User: The target is a GNAT family N-acetyltransferase from Cytophagales.

Target sequence: MGIQIDHARPEEKESVVSFLKKADLLTEDLPSSLRNFLLAKHDGTLIGVAGLEIFGSVGLLRSVAVEPACQGKGIAGQMVGQLLAGAAEQGLQAVYLITTTADHYFDRYGFMAVNREQVPEAIQQTRQFGSLCPSSAVVMKRNLKYQTG

Starting minibinder: DDEIMDYILSPEFLNFIRNYREKYPGNDSAEEALRFTVTLEDGTEVTFDLSELLDPDVAKEKRAIYDSFTPEDKELFKDKFLDQMESIIVLN

Folding the sequences together gives this model.
């Protein structure tokens, strides 16, 4: 009937890997647990993925893709919005992402580019930051105002 | 503020568009995902096809069209382009 967005279940990891490979996205560095991944489905068919990896008080937004046939429905934005809301609810201070091609898109979600020197050590130690993404990639940060100053 | 047309015409974004087309050959939905239409403040409609920007002569022509927009129409263009990005966005 409509589009359903739910958290990934442990048994769905192979489906997520297949979906991401079809979208030509990295899968070799996926976390062992996909507990902070959202799946979008249309009538049970996987049509979108978005993930968050949590490192203490910060997160890394990753693994975002939607099937071409589902365009014009705002699915990517819905998943990203839900992950950011969940991150804030869990008390994260900030979410980061690394991109070569989508930095203007993520401006809409409150992300701003940061210098690589400003990136937390936990994010710097990720495979995406170190060796899988080209050095020309932009790192972006979204502050989550969990505490009043 | 980065100019949105500089971003669209960047080598990185154009390469992303090229790869997107190669990933979904013959896919009508993927082709539609690369086209969007902006309705300017005066009601005029302008259609952009991101795949056509891979041709440098077309890119130059479309840049000139964009450069002729008022600030308000440039904002309408940016909003529509970013709405269209929903259809093709990927993040590793």
């Amino acid at each position: 009937m409509g589009i359903q967005i739910d958290h990934a279940r442990p048994e769905e990891k192979e489906s997520v890997v297949s979906f991401l490979k079809k979208a030509d996205l990295l899968t070799e560095d996926l976390p062992s647990s996909l507990r902070n991944f959202l799946l979008a489905k249309h009538d049970g068919t996987l049509i979108g993925v978005a993930g968050l990896e949590i490192f203490g008080s910060v997160g890394l937004l990753r693994s975002v893709a939607v099937e071409p046939a589902c365009q014009g429905k705002g699915i990517a934005g819905q998943m990203v919005g839900q992950l950011l809301a969940g991150a804030a609810e869990q008390g994260l201070q900030a979410v980061y992402l690394i991109t070569t091609t989508a930095d203007h898109y993520f401006d809409r979600y409150g992300f701003m580019a940061v210098n690589r020197e400003q990136v937390p050590e936990a994010i710097q130690q990720t495979r995406q930051f170190g060796s899988l993404c080209p050095s020309s990639a932009v790192v972006m940060k979204r502050n989550l105002k969990y505490q009043t100053g | 503020d980065d100019e949105i047309m500089d971003y669209i015409l960047s080598p990185e974004f154009l390469n992303f568009i090229r790869n997107y087309r190669e990933k979904y050959p013959g896919n009508d939905s993927a082709e539609e995902a690369l086209r969007f239409t902006v309705t300017l403040e005066d009601g005029t409609e302008v259609t952009f096809d991101l795949s056509e920007l891979l041709d440098p002569d077309v890119a130059k022509e479309k840049r000139a069209i964009y450069d002729s927009f008022t600030p308000e129409d440039k904002e309408l263009f940016k909003d529509k382009f970013l709405d269209q990005m929903e259809s093709i966005i990927v993040l590793n």

All structures and binding outcomes here are computed predictions, not experimental measurements.

Binder E86 rests against target G74 and Y105 and hydrogen-bonds to Y105, Y109 and the G77 backbone. What does E86→I do?

Advisor: It ranks far worse than the starting design, which remains the incumbent. I86 touches target Y109 but makes none of the glutamate's hydrogen bonds. This site probably needs a side chain that can accept them, which a hydrocarbon cannot.

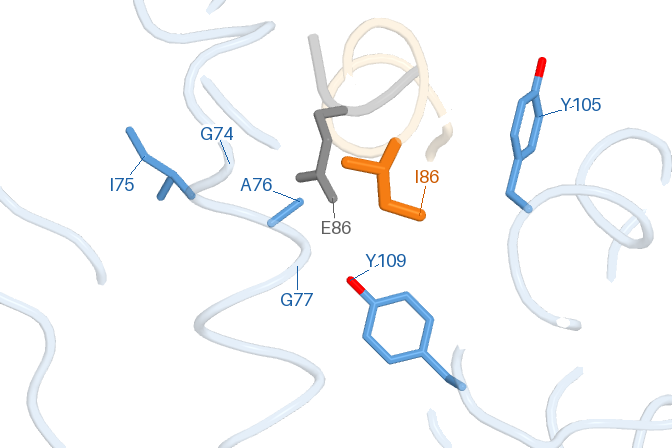
E86→I beside target G74, G77, Y105 and Y109, with the old side chain gray, the new one orange and target residues blue. Each close-up shows one of several predicted models, with close polar atoms joined by dashes; only those that persist from model to model count as bonds in the text.

User: What about S29→W + E86→H + L91→I? Besides E86, this alters S29, against target P68 and A69, and L91, which nestles among target L61, R62, V64, L97, T99 and F106 and pairs its backbone with S63 and V64.

Advisor: Predicted binding is far worse, and the binder has no reliable placement. Losing the carboxylate or reshaping the pocket-filling leucine could be responsible, but the effects cannot be separated.

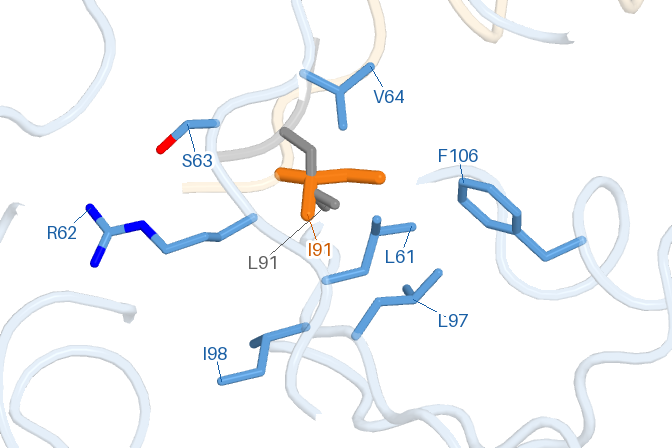
L91→I among target L61, V64, L97 and F106.

User: And F13→I + L82→P + E86→R? F13 grazes target T101, L82 lies against H104, Y105 and R108, and E86 bonds to G77, Y105 and Y109.

Advisor: This variant ranks far worse, with no dependable pose. Proline may disrupt the binder's last helix, while arginine reverses the charge at position 86.

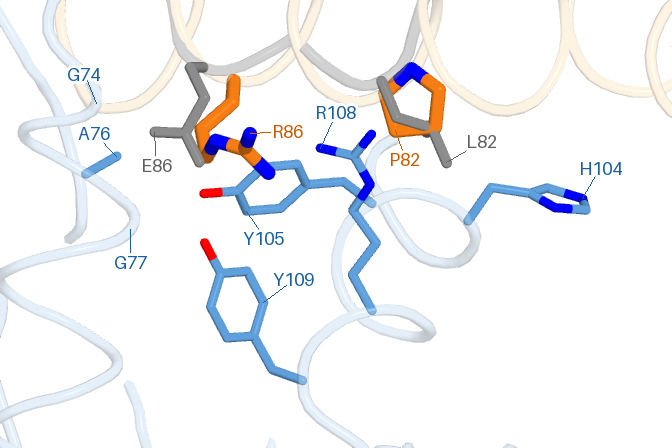
E86→R + L82→P laid onto the incumbent's pose, near target G77, H104, Y105 and R108.

User: How does F16→H + I89→F + L91→F fare? F16 touches target T101, I89 meets A102, Y105 and F106, and L91 fills the pocket around V64.

Advisor: It is expected to hurt greatly. H16 still meets target T101, but F89 only skims that residue and leaves its former partners. F91 keeps target V64 and F106 while losing the rest of the pocket and the S63 backbone bond, and binder N92 lets go of target L26. The rings seem too bulky for the binder's tail to seat properly.

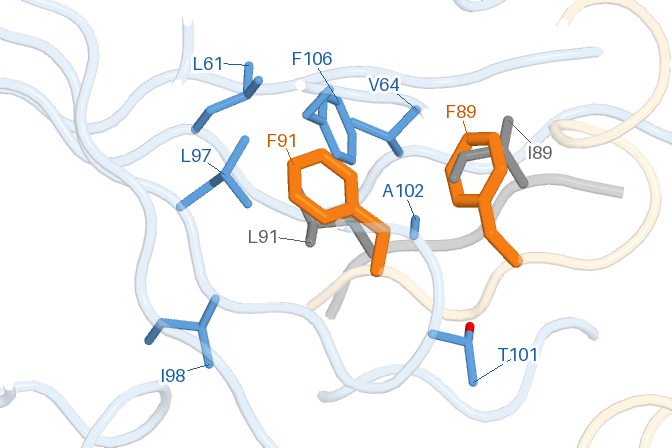
L91→F + I89→F near target V64, T101, A102 and F106.

User: V90, in that tail, leans on target L25. What happens with V90→F?

Advisor: The variant ranks worse, even though F90 keeps target L25 and adds A23 and A65. The contacts do not explain the drop.

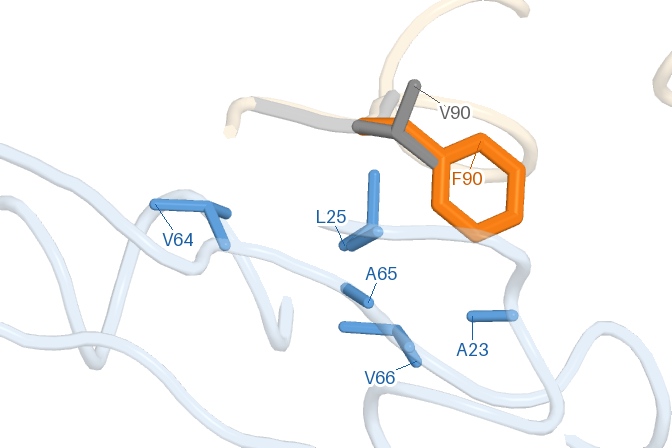
V90→F beside target A23, L25 and A65.

User: Consider A33→S + L82→K + L91→R. The A33 backbone bonds to target Q71, L82 lies by H104, Y105 and R108, and L91 occupies the pocket.

Advisor: It is predicted to bind far worse, and no convincing complex emerges. Arginine would bury a charge in a largely hydrophobic pocket, and lysine would sit near positive target R108. Either could be costly.

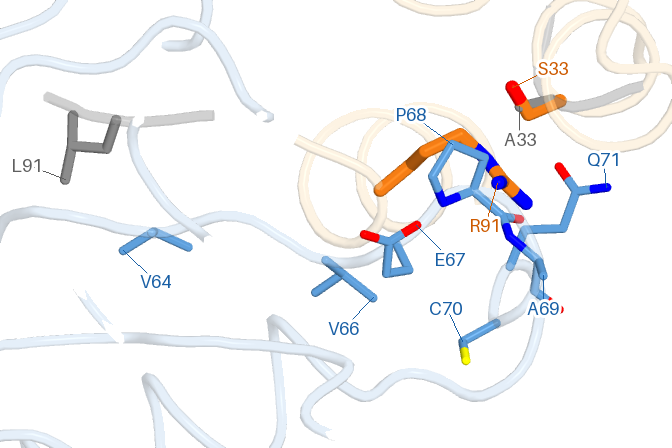
L91→R + A33→S laid onto the incumbent's pose, near target V64, P68 and Q71.

User: What about L91→Y alone, changing the leucine held by target L61, V64, L97 and F106?

Advisor: That single replacement ranks far worse and leaves the binding pose uncertain. The pocket probably cannot accommodate a large ring tipped with a hydroxyl.

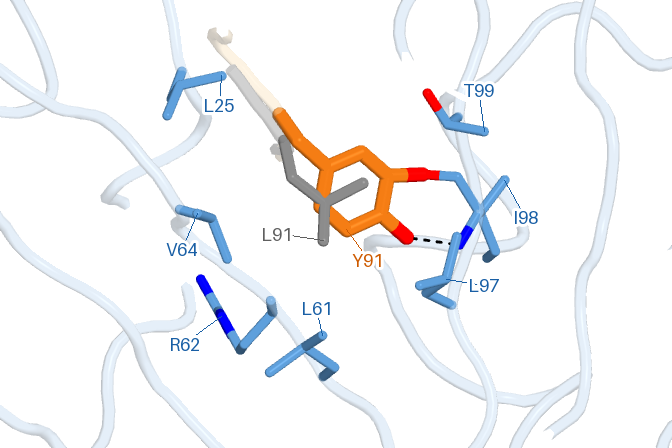
L91→Y among target L61, V64, L97 and T99.

User: How about F16→N + E32→A + D83→T? F16 touches target T101, E32 hydrogen-bonds to Q71, and D83 forms a salt bridge with R108.

Advisor: The set is expected to hurt. N16 keeps its contact, but A32 and T83 merely brush their former partners. Binder E86 also shifts, trading target Y109 for I75 and A76. The lost salt bridge and Q71 bond are plausible causes, though neither is isolated.

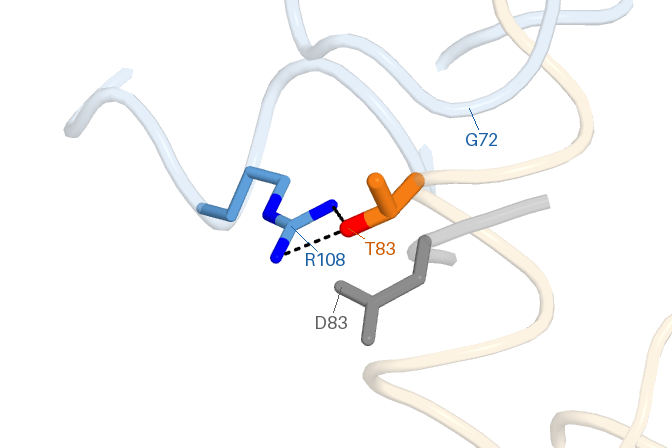
D83→T near target G72 and R108.

User: And Y7→N + F13→G + E32→R? Y7 lies against target T101 and H104 and bonds to the T101 backbone, F13 grazes T101, and E32 bonds to Q71.

Advisor: It ranks far worse, without a trustworthy pose. Removing both aromatic rings and putting glycine in a helix may destabilize the binder itself, although the charge reversal could also matter.

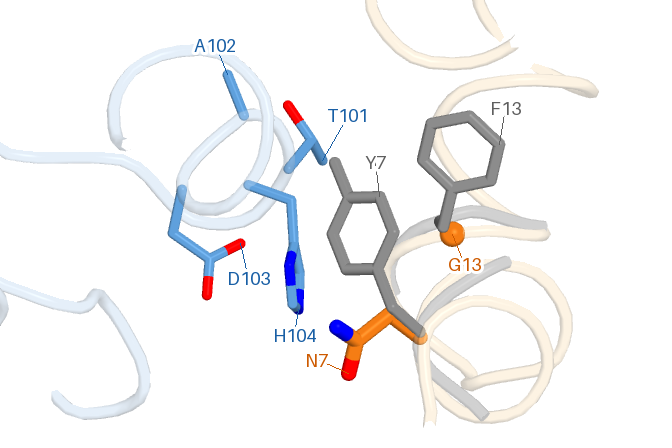
Y7→N + F13→G laid onto the incumbent's pose, near target T101 and H104.

User: What about L82→W + E86→W + N92→H? L82 and E86 both meet target Y105, while the terminal N92 hydrogen-bonds to target L26, S63 and Q128.

Advisor: Binding is predicted to be far worse, and the binder's position is unresolved. Two tryptophans may crowd this helix face, and W86 cannot stand in for a carboxylate. The part played by H92 is unclear.

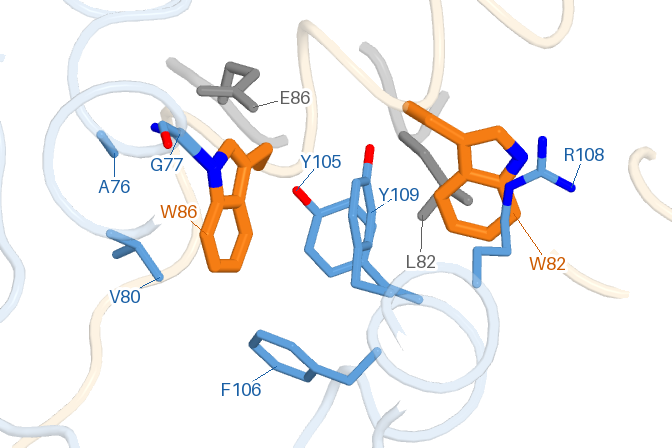
E86→W + L82→W near target G77, Y105, R108 and Y109.

User: What does F16→M do, where the ring rests on target T101?

Advisor: Predicted binding is about unchanged, and the starting design stays the incumbent. M16 makes the same contact, suggesting that an aromatic ring is unnecessary here.

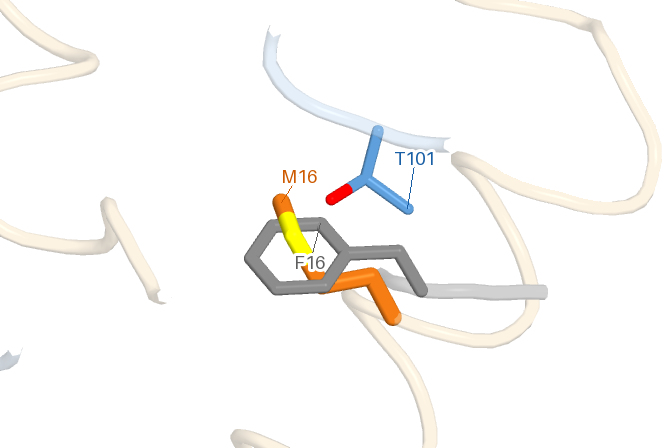
F16→M beside target T101.

User: And E86→D, changing the glutamate bonded to target G77, Y105 and Y109?

Advisor: It ranks better and becomes the incumbent. D86 gives up target Y109 but keeps Y105 and hydrogen-bonds to the backbones of I75, A76 and G77. These begin a target helix, where exposed amide groups welcome a negative charge. The shorter side chain seems to position its carboxylate better among them.

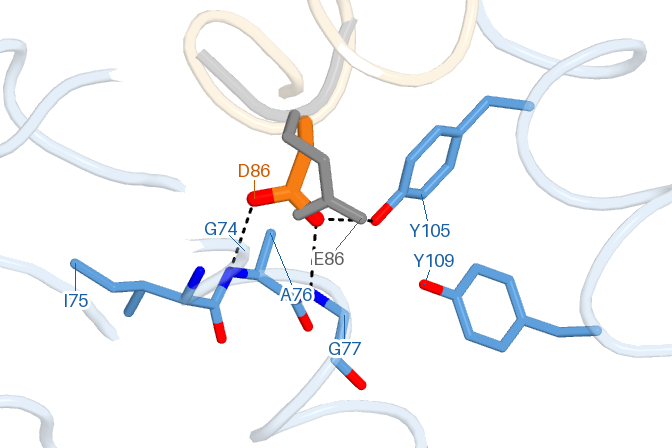
E86→D beside target I75, A76, G77 and Y105.

User: On that background, how does F13→M + K23→R + S87→G fare? F13 skims target T101, while K23 and S87 bond to the backbones of target A23 and G72, respectively.

Advisor: It is expected to help, and all three replacements are carried forward. M13 remains a marginal contact, R23 rests on target A23 without the bond, and the G87 backbone bonds to target Q71. Binder Y20 also engages Q71, and D86 gains a backbone bond to target G72. Glycine may let the helix settle closer to this loop, but no single replacement can be credited.

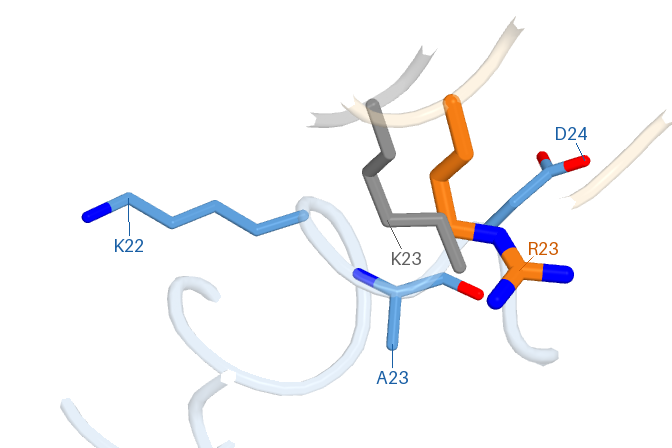
K23→R near target K22, A23 and D24.

User: In this incumbent, binder M85 only brushes target Y105. What does M85→Q do?

Advisor: The variant ranks worse. Q85 likewise hardly reaches Y105. Binder L82 loses a backbone bond to target R108, but other contacts appear, so the cause is unclear.

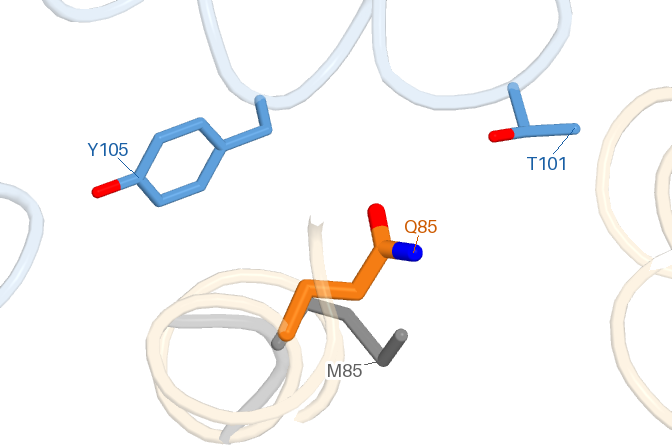
M85→Q near target T101 and Y105.

User: Consider N27→F + D79→N + L82→Y. N27 grazes target P68, D79 grazes target R108, and L82 both touches R108 and bonds to it through its backbone.

Advisor: It is predicted to bind far worse. F27 settles on target P68 and Y82 adds target H104 and Y105, while N79 stays peripheral. However, binder S29 and A30 lose P68, and R23 loses target A23. The new rings may gain their contacts by displacing other parts of the binder.

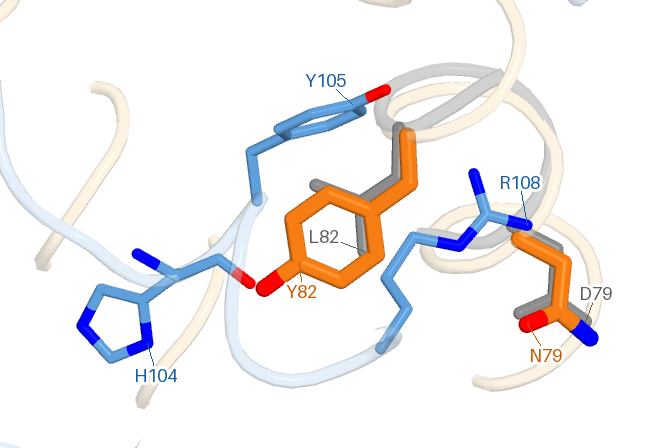
L82→Y + D79→N near target H104, Y105 and R108.

User: What about Y20→E + A30→L + A33→D? Y20 touches and bonds to target Q71, A30 lies on target P68, and A33 lightly meets both.

Advisor: This is expected to hurt badly. E20 has no lasting partner, L30 keeps P68, and D33 only skims target P68 and K73. Binder D86 also loses its bond to target G72. A loosened hold on the Q71 loop is a likely reason.

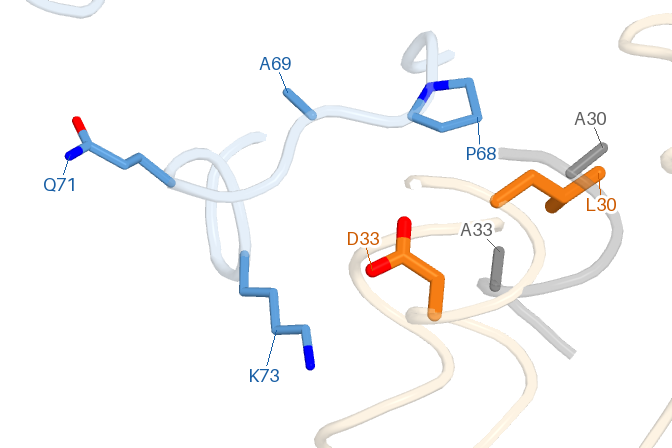
A33→D + A30→L near target P68, Q71 and K73.

User: How about Y7→S + M85→Q + I89→L? Y7 engages target T101 and H104, M85 brushes Y105, and I89 now rests only on A102.

Advisor: The variant ranks better and takes over as incumbent. S7 makes little contact, but Q85 now bonds to the target T101 backbone, as Y7 did. L89 reaches target V64, A76, Y105 and F106, and binder E12 and M13 meet target T100 and T101. Leucine probably fills this hydrophobic patch better. Since M85→Q alone ranks worse, any benefit from it would seem to depend on the accompanying replacements.

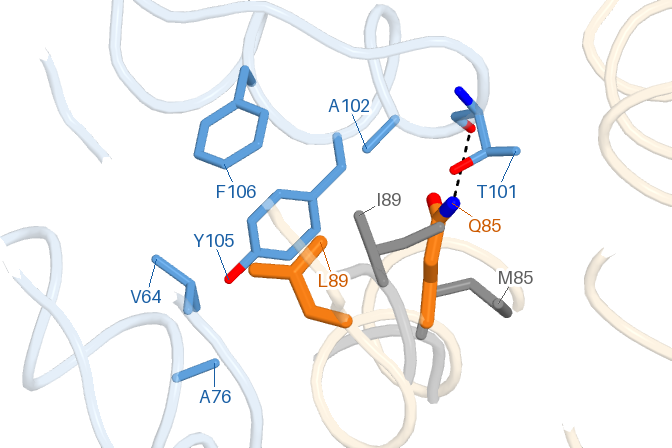
I89→L + M85→Q near target V64, A76, T101, Y105 and F106.

User: And S7→L + L82→Y + L89→V? S7 grazes target T101, D103 and H104, L82 meets H104, Y105 and R108, and L89 covers that hydrophobic patch.

Advisor: It ranks far worse. L7 touches target H104, but Y82 loses Y105, and V89 no longer reaches V64 or A76. Binder D79 and D83 also lose their bonds to target R108. Valine may be too short and tyrosine too bulky, though their effects are entangled.

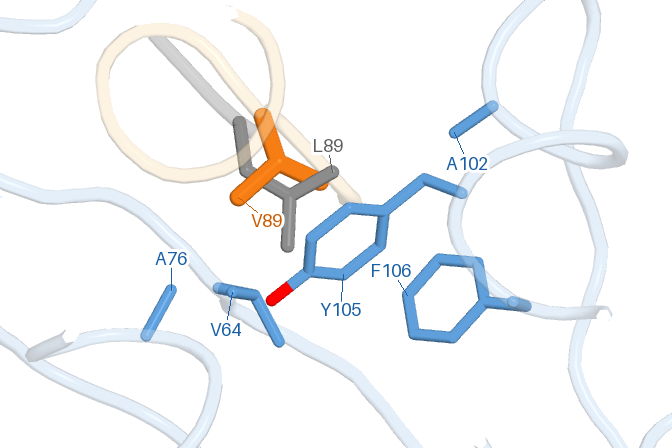
L89→V near target V64, A76, Y105 and F106.

User: Which design is best overall?

Advisor: The incumbent carrying Y7→S + F13→M + K23→R + M85→Q + E86→D + S87→G + I89→L. It is predicted to bind far better than the start, with a confidently modelled interface.

Final sequence: DDEIMDSILSPEMLNFIRNYRERYPGNDSAEEALRFTVTLEDGTEVTFDLSELLDPDVAKEKRAIYDSFTPEDKELFKDKFLDQQDGILVLN

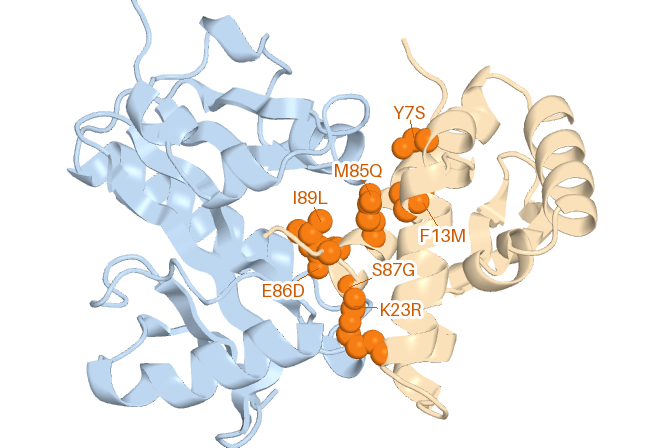
The final complex, with the target pale blue, the binder pale orange and side chains that differ from the start as orange spheres.

User: What does this target want from a binder?

Advisor: The predictions favor an interface carried by the binder's last helix and tail. Position 86 suits a short carboxylate facing the backbone of target I75, A76 and G77. Leucine suits 91, filling the pocket of target L61, V64, T99 and F106 while its backbone pairs with S63 and V64. Valine is preferred to phenylalanine at 90.

With less certainty, since the evidence comes from combined replacements, they favor leucine at 82 and 89, acidic side chains at 79 and 83 beside target R108, and small residues at 29, 30, 33 and 87 near target P68 and Q71. They argue against losing the acid at 86, putting a charge at 91, or placing aromatic rings at 82, 89, 90 or 91, even where a ring adds contacts.